# Fitting a nanobody to a ribonuclease P protein

How do you bind a surface where greasy side chains lie among arginines and lysines? The binder has to cover the hydrophobic patch while leaving each charge with water or a polar partner. That was the problem at this site on the ribonuclease P protein component from the Patescibacteria group. All structures and binding outcomes here were computed, and none was measured.

Target sequence: MLKKKQRLSRAEFTNLLKQGRRLHSPYFSLLYMSAAETKCGLVVGKKIAKKATMRNKVRRQIYAIFGENLASLGKIYCVLLTRPNITSLSYLELKTEIEKAIKTIK

Starting nanobody: QVQLQESGGGLVQAGGSLRLSCAASGSVSSIGPMTWYRQAPGKQREWVATMNAGGSADYASSVEGRFTLSRDNAKNTVYLQMNSLKPEDTAVYYCNLLDLYAEYWGQGTQVTVSS

A model of the two together, with the target as the first chain:
């Protein structure tokens, strides 16, 4: 579980938006930049699922995966943005894809 | 609300060139990265190139060396110069903009490369 202090503020997200780089996969993209501490954010698109319960499930899964990978992330700000086909992944598949992306942006 | 308008698509022979434009209009107060994706019939939409907000560009390996991004900040427009086009580049090309509040998509522009 990602703690509240490890989540980006609006000001930090605005800075990331202006200065960050974007990594792409078929299931999501990541916006990232070097920082003094580790913080993460998440944008879940409405198009990934009609039901809010499914969107909330995806949100909880991704924040859990981020929480498990804080050491691997290092000193970085990042935001994950979902694509509609992300719901085709099992939790293990989603975890694998996110961990590959984390390894790439280091 | 932000609106994205792609233009510059068309029919071209293999080895030819096209320049795509993506102009952003509307309530464009905070612009993040602008990205080109493409989708061929029956395939997943794939990433092509990203103009990061800071001005750097990143390219998919399949287009690196052939495609070049540039930006006109005064017009809120990103250009994709496509050289040495191949039939495999045939697709609908979509522009994407990430801003603080939302992710925006254009309607797409068709690129057809004949042999």
């Amino acid at each position: 579980m990602l703690k509240k202090k490890q989540r980006l503020s609006r000001a930090e997200f605005t800075n990331l938006l202006k200065q960050g780089r974007r990594l792409h996969s078929p299931y999501f993209s990541l916006l990232y930049m070097s920082a003094a501490e580790t913080k993460c954010g998440l944008v879940v698109g409405k198009k990934i699922a009609k039901k809010a319960t499914m969107r909330n499930k995806v949100r909880r899964q991704i924040y859990a995966i981020f929480g498990e990978n804080l050491a691997s992330l290092g000193k970085i700000y990042c935001v994950l943005l979902t694509r509609p086909n992300i719901t085709s992944l099992s939790y293990l598949e989603l975890k694998t894809e996110i961990e590959k992306a984390i390894k790439t942006i280091k | 609300q932000v609106q994205l308008q792609e233009s510059g698509g068309g029919l071209v022979q293999a080895g030819g060139s096209l320049r795509l434009s993506c102009a952003a209009s509307g309530s464009v107060s905070s612009i993040g990265p602008m990205t080109w994706y493409r989708q061929a019939p029956g395939k997943q939409r794939e990433w092509v190139a990203t103009m990061n907000a800071g001005g750097s560009a990143d390219y998919a390996s399949s287009v690196e060396g052939r495609f070049t991004l540039s930006r006109d900040n005064a017009k809120n427009t990103v250009y994709l110069q496509m050289n040495s086009l191949k039939p495999e580049d045939t697709a609908v090309y979509y522009c994407n903009l990430l801003d603080l509040y939302a992710e925006y998509w254009g309607q797409g522009t068709q690129v057809t490369v004949s042999s």

Numbering is sequential along each chain, with no antibody scheme. In the starting model, the binder's CDR3 loop lay against target F13, T14, L17 and L81, while binder T35, N96 and E103 met target R22. Framework residues Y37 and W47 hydrogen-bonded to target H24. Every change was made to the running best, initially this nanobody.

## Trial 1: L100V

L100 in CDR3 rested on F13, T14 and L17 of a target helix. According to the structural model, L100V left binding essentially unaffected. Valine kept only the L17 contact, so the leucine's extra reach apparently counted for little in this setting. The starting design stayed in place.

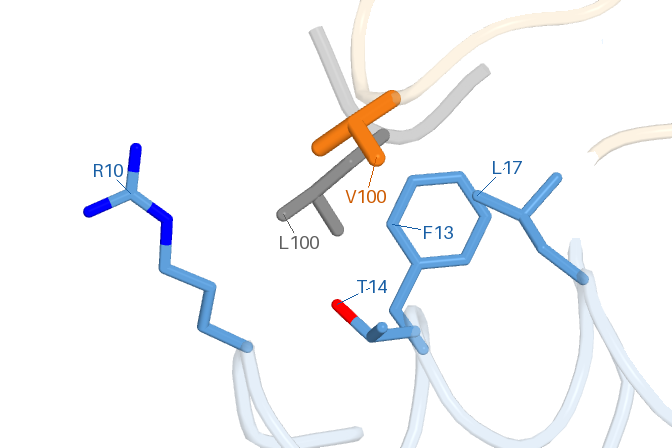
L100V beside target R10, F13, T14 and L17, with the old side chain gray, the new one orange and target residues blue. Only one of the repeated predictions is pictured each time, with dashes for its possible hydrogen bonds; the text goes by what most predictions agree on, which may be fewer bonds.

## Trial 2: D99I

D99, also in CDR3, only grazed target L17. With D99I, the modelled complex seemed more loosely bound, and the change was dropped. The variant could not be placed reliably on the target, so there were no contacts to explain the loss.

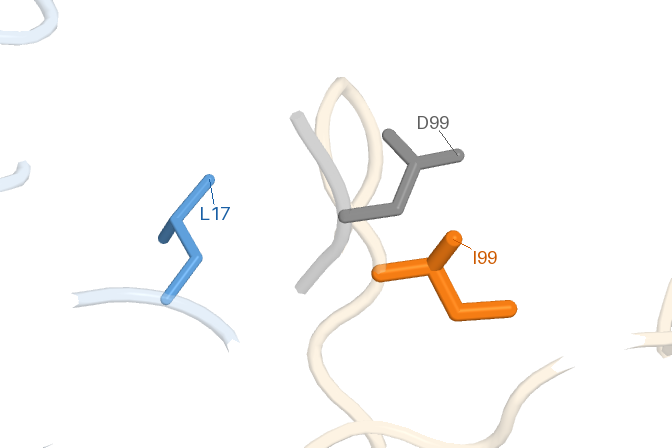
D99I next to target L17.

## Trial 3: A53G+L98V

A53 in CDR2 leaned on target K18, and L98 in CDR3 touched target L17, R22 and L81. A53G+L98V yielded a binder predicted to grip more firmly, which became the running best.

G53 brushed target L17, K18 and G20, while V98 kept L17 and L81 but no longer pressed on R22. Smaller side chains may have let the loops settle closer, though neither change was tested alone.

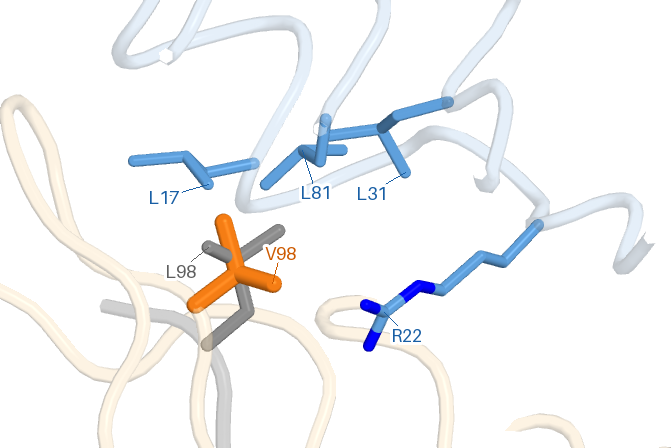
L98V among target L17, R22, L31 and L81.

## Trial 4: Y101N

Y101 in CDR3 now made only glancing contact with target R10 and V43. Applied to the running best, Y101N was computed to be about binding-neutral. Asparagine found no lasting partner, suggesting that the ring had been contributing little. Tyrosine stayed.

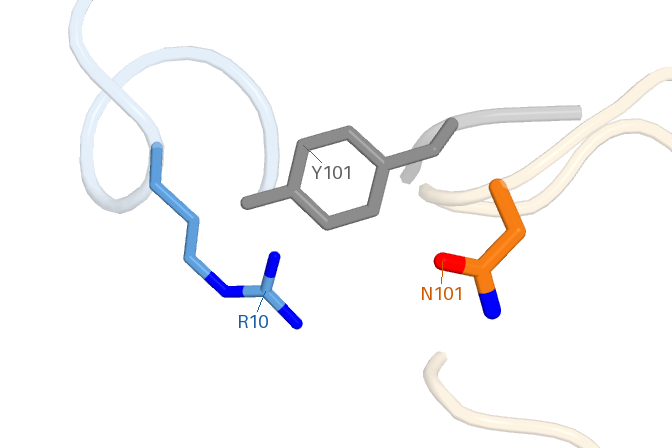
Y101N near target R10.

## Trial 5: G54S+D99Y

G54 in CDR2 shared a backbone-to-backbone hydrogen bond with target K18, and binder D99 skimmed target F13 and L17. The G54S+D99Y variant was predicted to associate less readily than the running best and was set aside. It had no dependable bound arrangement. Losing glycine's flexibility or adding a bulky ring could each have been responsible.

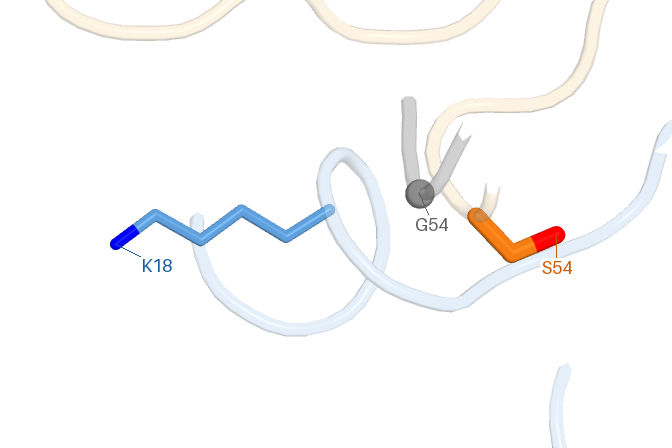
G54S beside target K18.

## Trial 6: S56R

S56 in CDR2 had no persistent contact with the target. S56R seemed to enhance predicted affinity and was carried forward.

The arginine lay against target R21 despite their like charges. Arginines can stack their flat guanidinium groups, which may have offset the repulsion. Elsewhere, binder P33 gained packing against target L17, binder Y37 did so against target H24, and binder N52 hydrogen-bonded to the backbone of target G20, so the benefit may have been partly indirect.

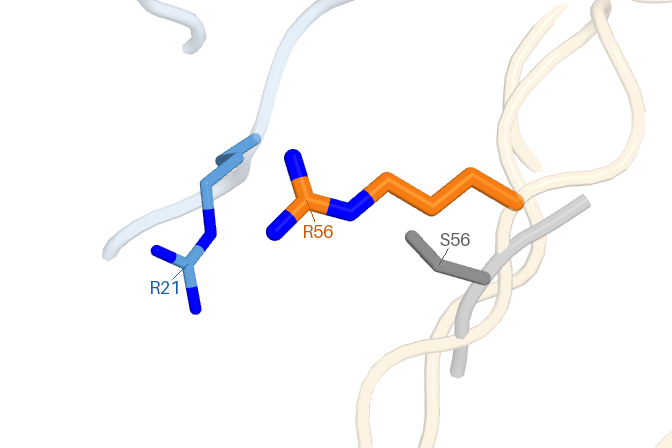
S56R alongside target R21.

## Trial 7: I31H

I31 in CDR1 had no regular partner on the target. According to the structural model, I31H made no real difference to binding. Histidine only brushed target L17, as might be expected at the edge of the interface. Isoleucine was retained.

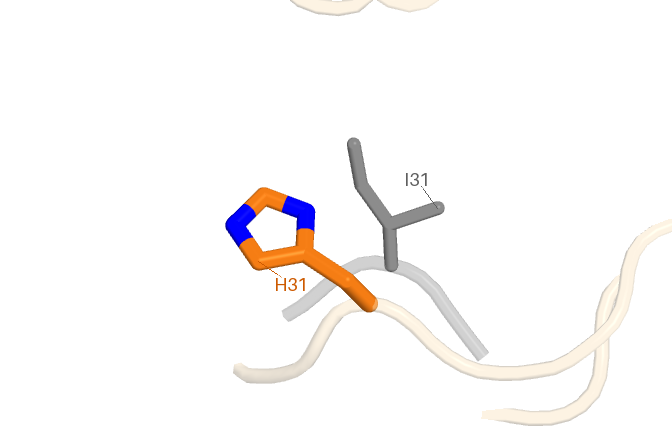
I31H, with no target residue close enough to draw.

## Trial 8: N52Y+V98E

N52 in CDR2 hydrogen-bonded to the backbone of target K18, Q19 and G20, while binder V98 sat against target L17 and L81. With N52Y+V98E, the modelled complex seemed far more loosely bound, and the pair was discarded.

No trustworthy pose emerged. Tyrosine probably could not reproduce the small amide's bonds, and glutamate would have put a charge on a hydrophobic patch. Either might have been enough.

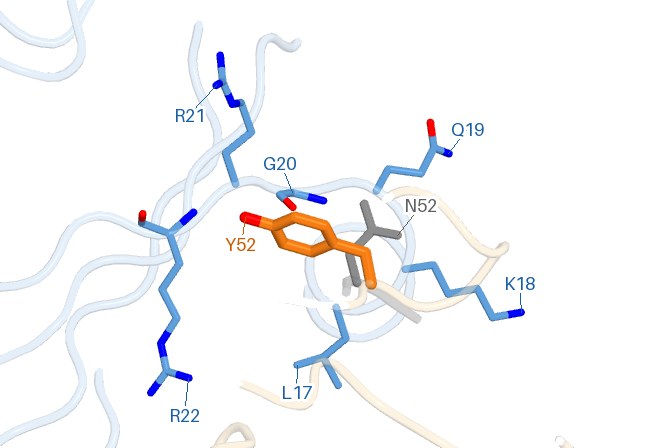
N52Y, with the variant laid onto the earlier design's pose, beside target L17, K18, Q19, G20, R21 and R22.

## Trial 9: P33A

P33 in CDR1 rested against target L17. P33A yielded a binder expected to hold the target more firmly, and it became the running best.

Alanine scarcely reached L17, but binder Y101 gained a hydrogen bond to the backbone of target L8. Removing the rigid proline ring may have let the neighbouring CDR3 adjust.

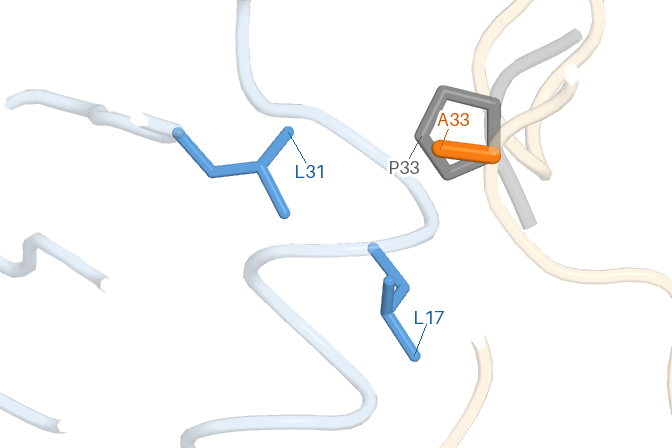
P33A near target L17 and L31.

## Trial 10: Y101N

Binder Y101 now had its bond to target L8 and also lay against target F13. Applied to this running best, Y101N was again roughly neutral for predicted binding and was not adopted. Asparagine merely grazed target R10. The contacts did not explain why giving up both interactions cost so little.

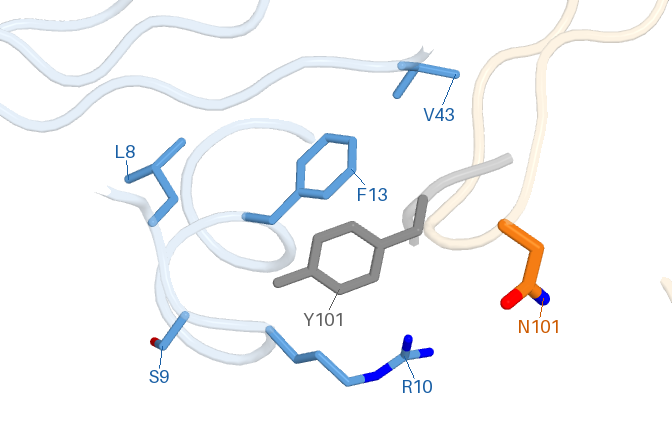
Y101N among target L8, S9, R10, F13 and V43.

## Trial 11: N52D+V98I

Binder N52 bonded to the backbone of target K18 and G20 and touched K18 and Q19. Binder V98 still covered target L17 and L81. The N52D+V98I variant was predicted to associate far less readily, so the running best stood.

The model could not settle on a placement. Aspartate lacks the amide's ability to donate hydrogen bonds to backbone carbonyls, and isoleucine may have crowded a snug site, but the two effects could not be separated.

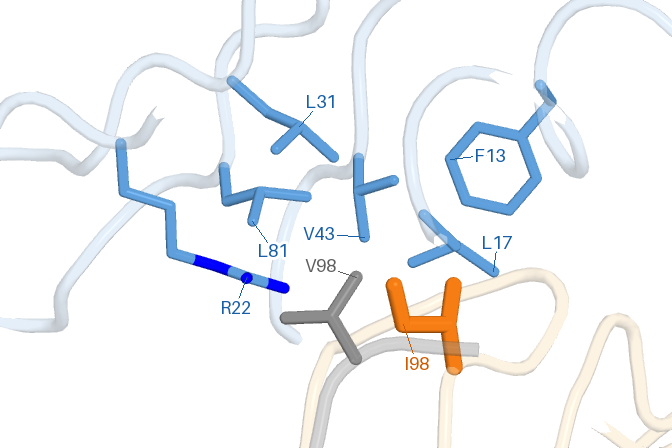
V98I among target F13, L17, R22, L31, V43 and L81.

## Trial 12: N96E

N96 in CDR3 hydrogen-bonded to target R22. N96E seemed to diminish modelled affinity and was dropped.

Glutamate formed a salt bridge with R22, and binder Y37 gained contact with target R83. However, R22 lost its salt bridge to binder E103 and its packing with binder T50, and binder Y101 lost its bond to target L8. The new acid apparently displaced existing partners of an arginine that was already well served.

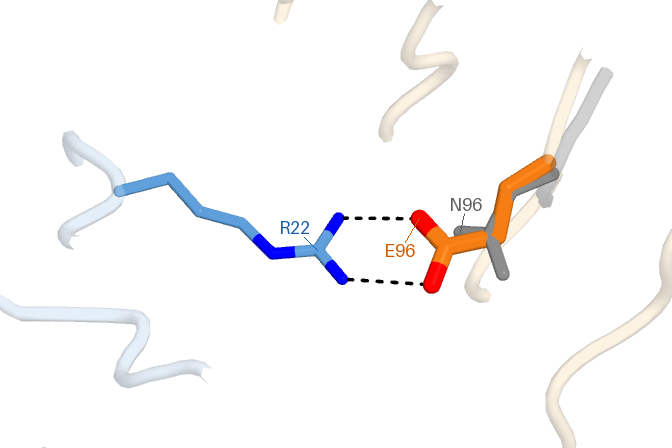
N96E facing target R22.

## Trial 13: L100V

Binder L100 by now touched target R10, F13, T14 and L17. According to the structural model, L100V increased binding this time, and it was kept.

Valine held on to R10, F13 and T14, while binder V98 gained contact with target F13 and binder Y101 with target G41. The shorter side chain may have let CDR3 seat more closely. Since the same change was neutral in trial 1, its benefit seemed to depend on changes adopted in between.

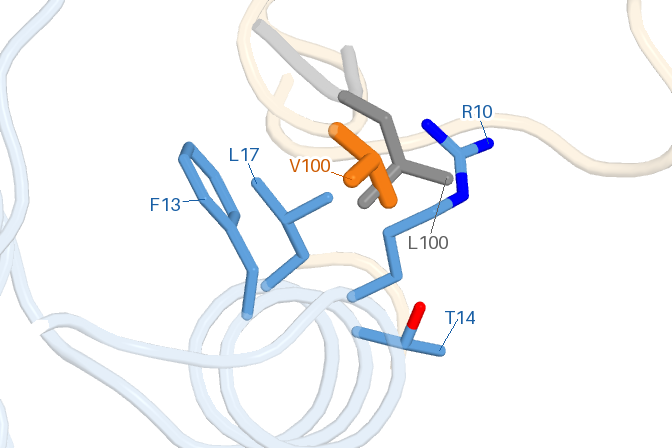
L100V against target R10, F13, T14 and L17.

## Trial 14: D58E+Y101K

D58 in CDR2 formed a salt bridge with target R21, and binder Y101 engaged target L8, F13 and G41. With D58E+Y101K, the predicted complex seemed less tightly bound, and neither change was kept.

E58 preserved the salt bridge and lay along R21, whereas K101 only skimmed target R10. Binder N52 gained a bond to the backbone of target Q19, but binder V98 lost target F13. Lysine looked the likelier cause, although the pairing left that unproven.

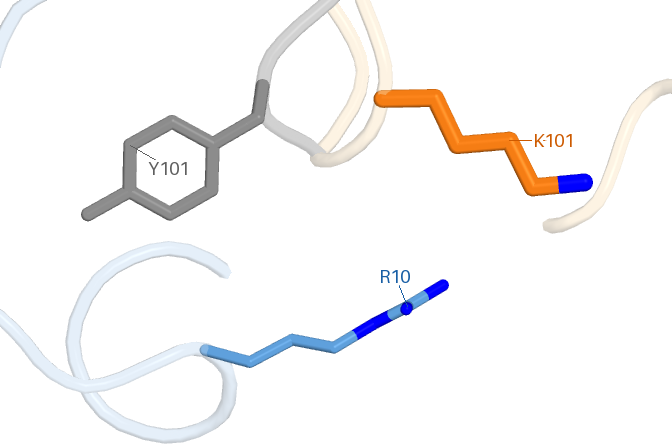
Y101K near target R10, with the old binder laid onto the new pose.

## Trial 15: G54R

Binder G54 still bonded to target K18, backbone to backbone. G54R yielded a binder computed to grip far less firmly, and glycine stayed.

Arginine kept that bond, added packing against K18 and hydrogen-bonded to target Q19. Farther away, binder Y101 lost target G41, and framework W105 lost target R83. A side chain here may have strained the turn or tilted the binder, though the contacts hardly accounted for so large a loss.

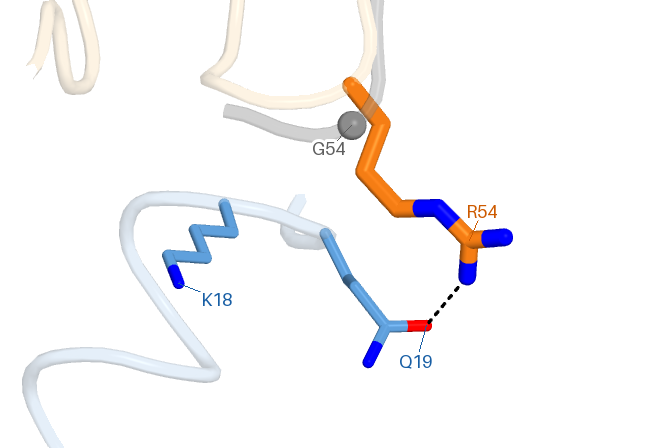
G54R beside target K18 and Q19.

## Trial 16: A33L+E103W

Binder A33 lightly touched target L17, while E103 in CDR3 formed salt bridges with target R22 and R83 and rested on L81. Applied to the running best, A33L+E103W disfavored predicted binding and was rejected.

L33 reached target L31, and W103 covered target G45, L81 and T82. Binder Y37 switched its hydrogen bond from target R83 to R22, and binder R45 gained a backbone hydrogen bond with R83, while binder T50 and Y101 each lost packing. The added bulk probably failed to repay the lost salt bridges, though neither change was isolated.

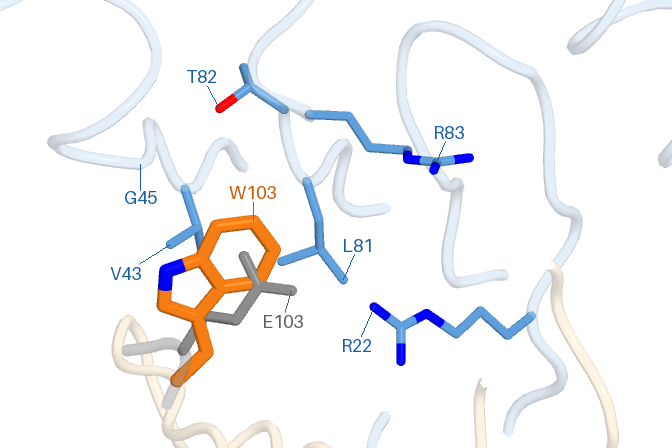
E103W among target R22, V43, G45, L81, T82 and R83.

## Trial 17: D99I

Binder D99 was just within reach of target F13 and L17. D99I seemed to leave predicted affinity intact, and the running best was unchanged. Isoleucine touched the same residues just as faintly, while binder T50 lost contact with target R22 and binder Y101 with target G41. Nothing in the contacts explained why the penalty of trial 2 had gone.

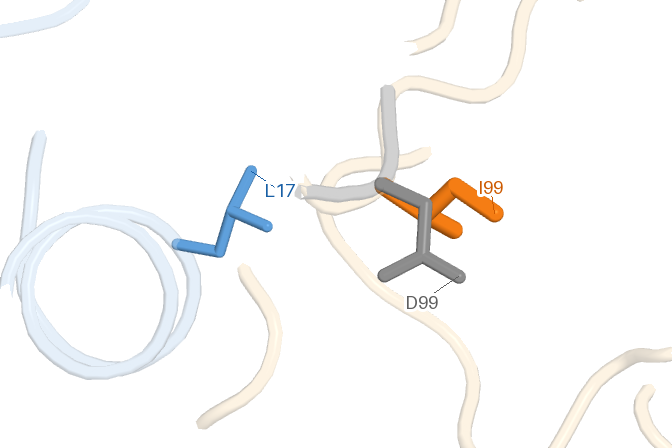
D99I close to target L17.

## Trial 18: Y101R

Binder Y101 bonded to the backbone of target L8 and nestled against F13 and G41. The Y101R variant was predicted to associate less readily and was not kept.

Arginine lost those contacts and sat near target R10, although binder N52 gained contacts with target Q19. Because asparagine had been tolerated here, repulsion from R10 was a likelier cause than loss of the ring. That would also fit the lysine in trial 14.

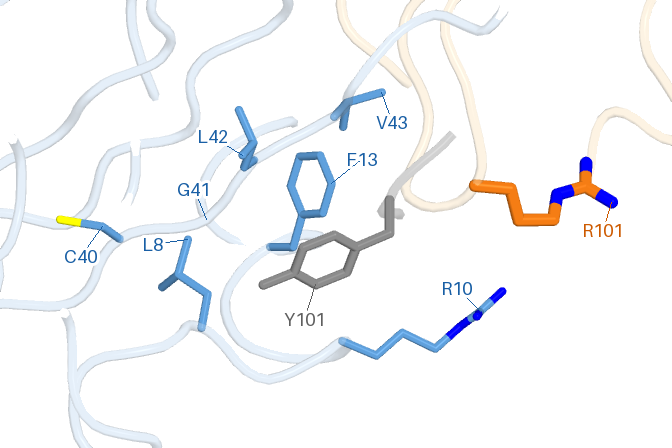
Y101R among target L8, R10, F13, C40, G41, L42 and V43.

## What this target wants from a binder

The best design overall came from trial 13 and carried P33A+A53G+S56R+L98V+L100V. It was predicted to bind far better than the starting nanobody, through a confidently modelled interface.

Final nanobody: QVQLQESGGGLVQAGGSLRLSCAASGSVSSIGAMTWYRQAPGKQREWVATMNGGGRADYASSVEGRFTLSRDNAKNTVYLQMNSLKPEDTAVYYCNLVDVYAEYWGQGTQVTVSS

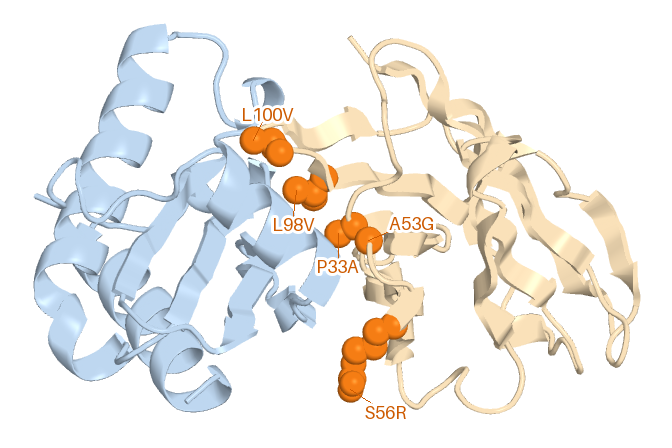
The final complex, with the target pale blue, the binder pale orange and side chains that differ from the start as orange spheres.

The predictions favored compact hydrophobic side chains over the target's greasy patch, with valines at binder positions 98 and 100 together covering target F13, T14, L17 and L81, and alanine nearby at binder position 33. In CDR2 they favored N52, G53 and G54, a small amide and two glycines that hydrogen-bonded to the target backbone at L17, K18 and G20.

The target's arginines were best served by a network of partners. Binder T35, T50, N96 and E103 surrounded target R22, and binder Y37, E103 and W105 met target R83. Target R21 took a salt bridge from binder D58 and packing from binder R56, while the framework aromatics Y37 and W47 held target H24.

The predictions argued against arginine at binder position 54, an extra acid at 96 and a positive charge at 101, where neutral tyrosine or asparagine served about equally. Replacing N52, enlarging or charging V98, and trading E103 for an aromatic ring also looked risky, though that evidence came only from paired changes.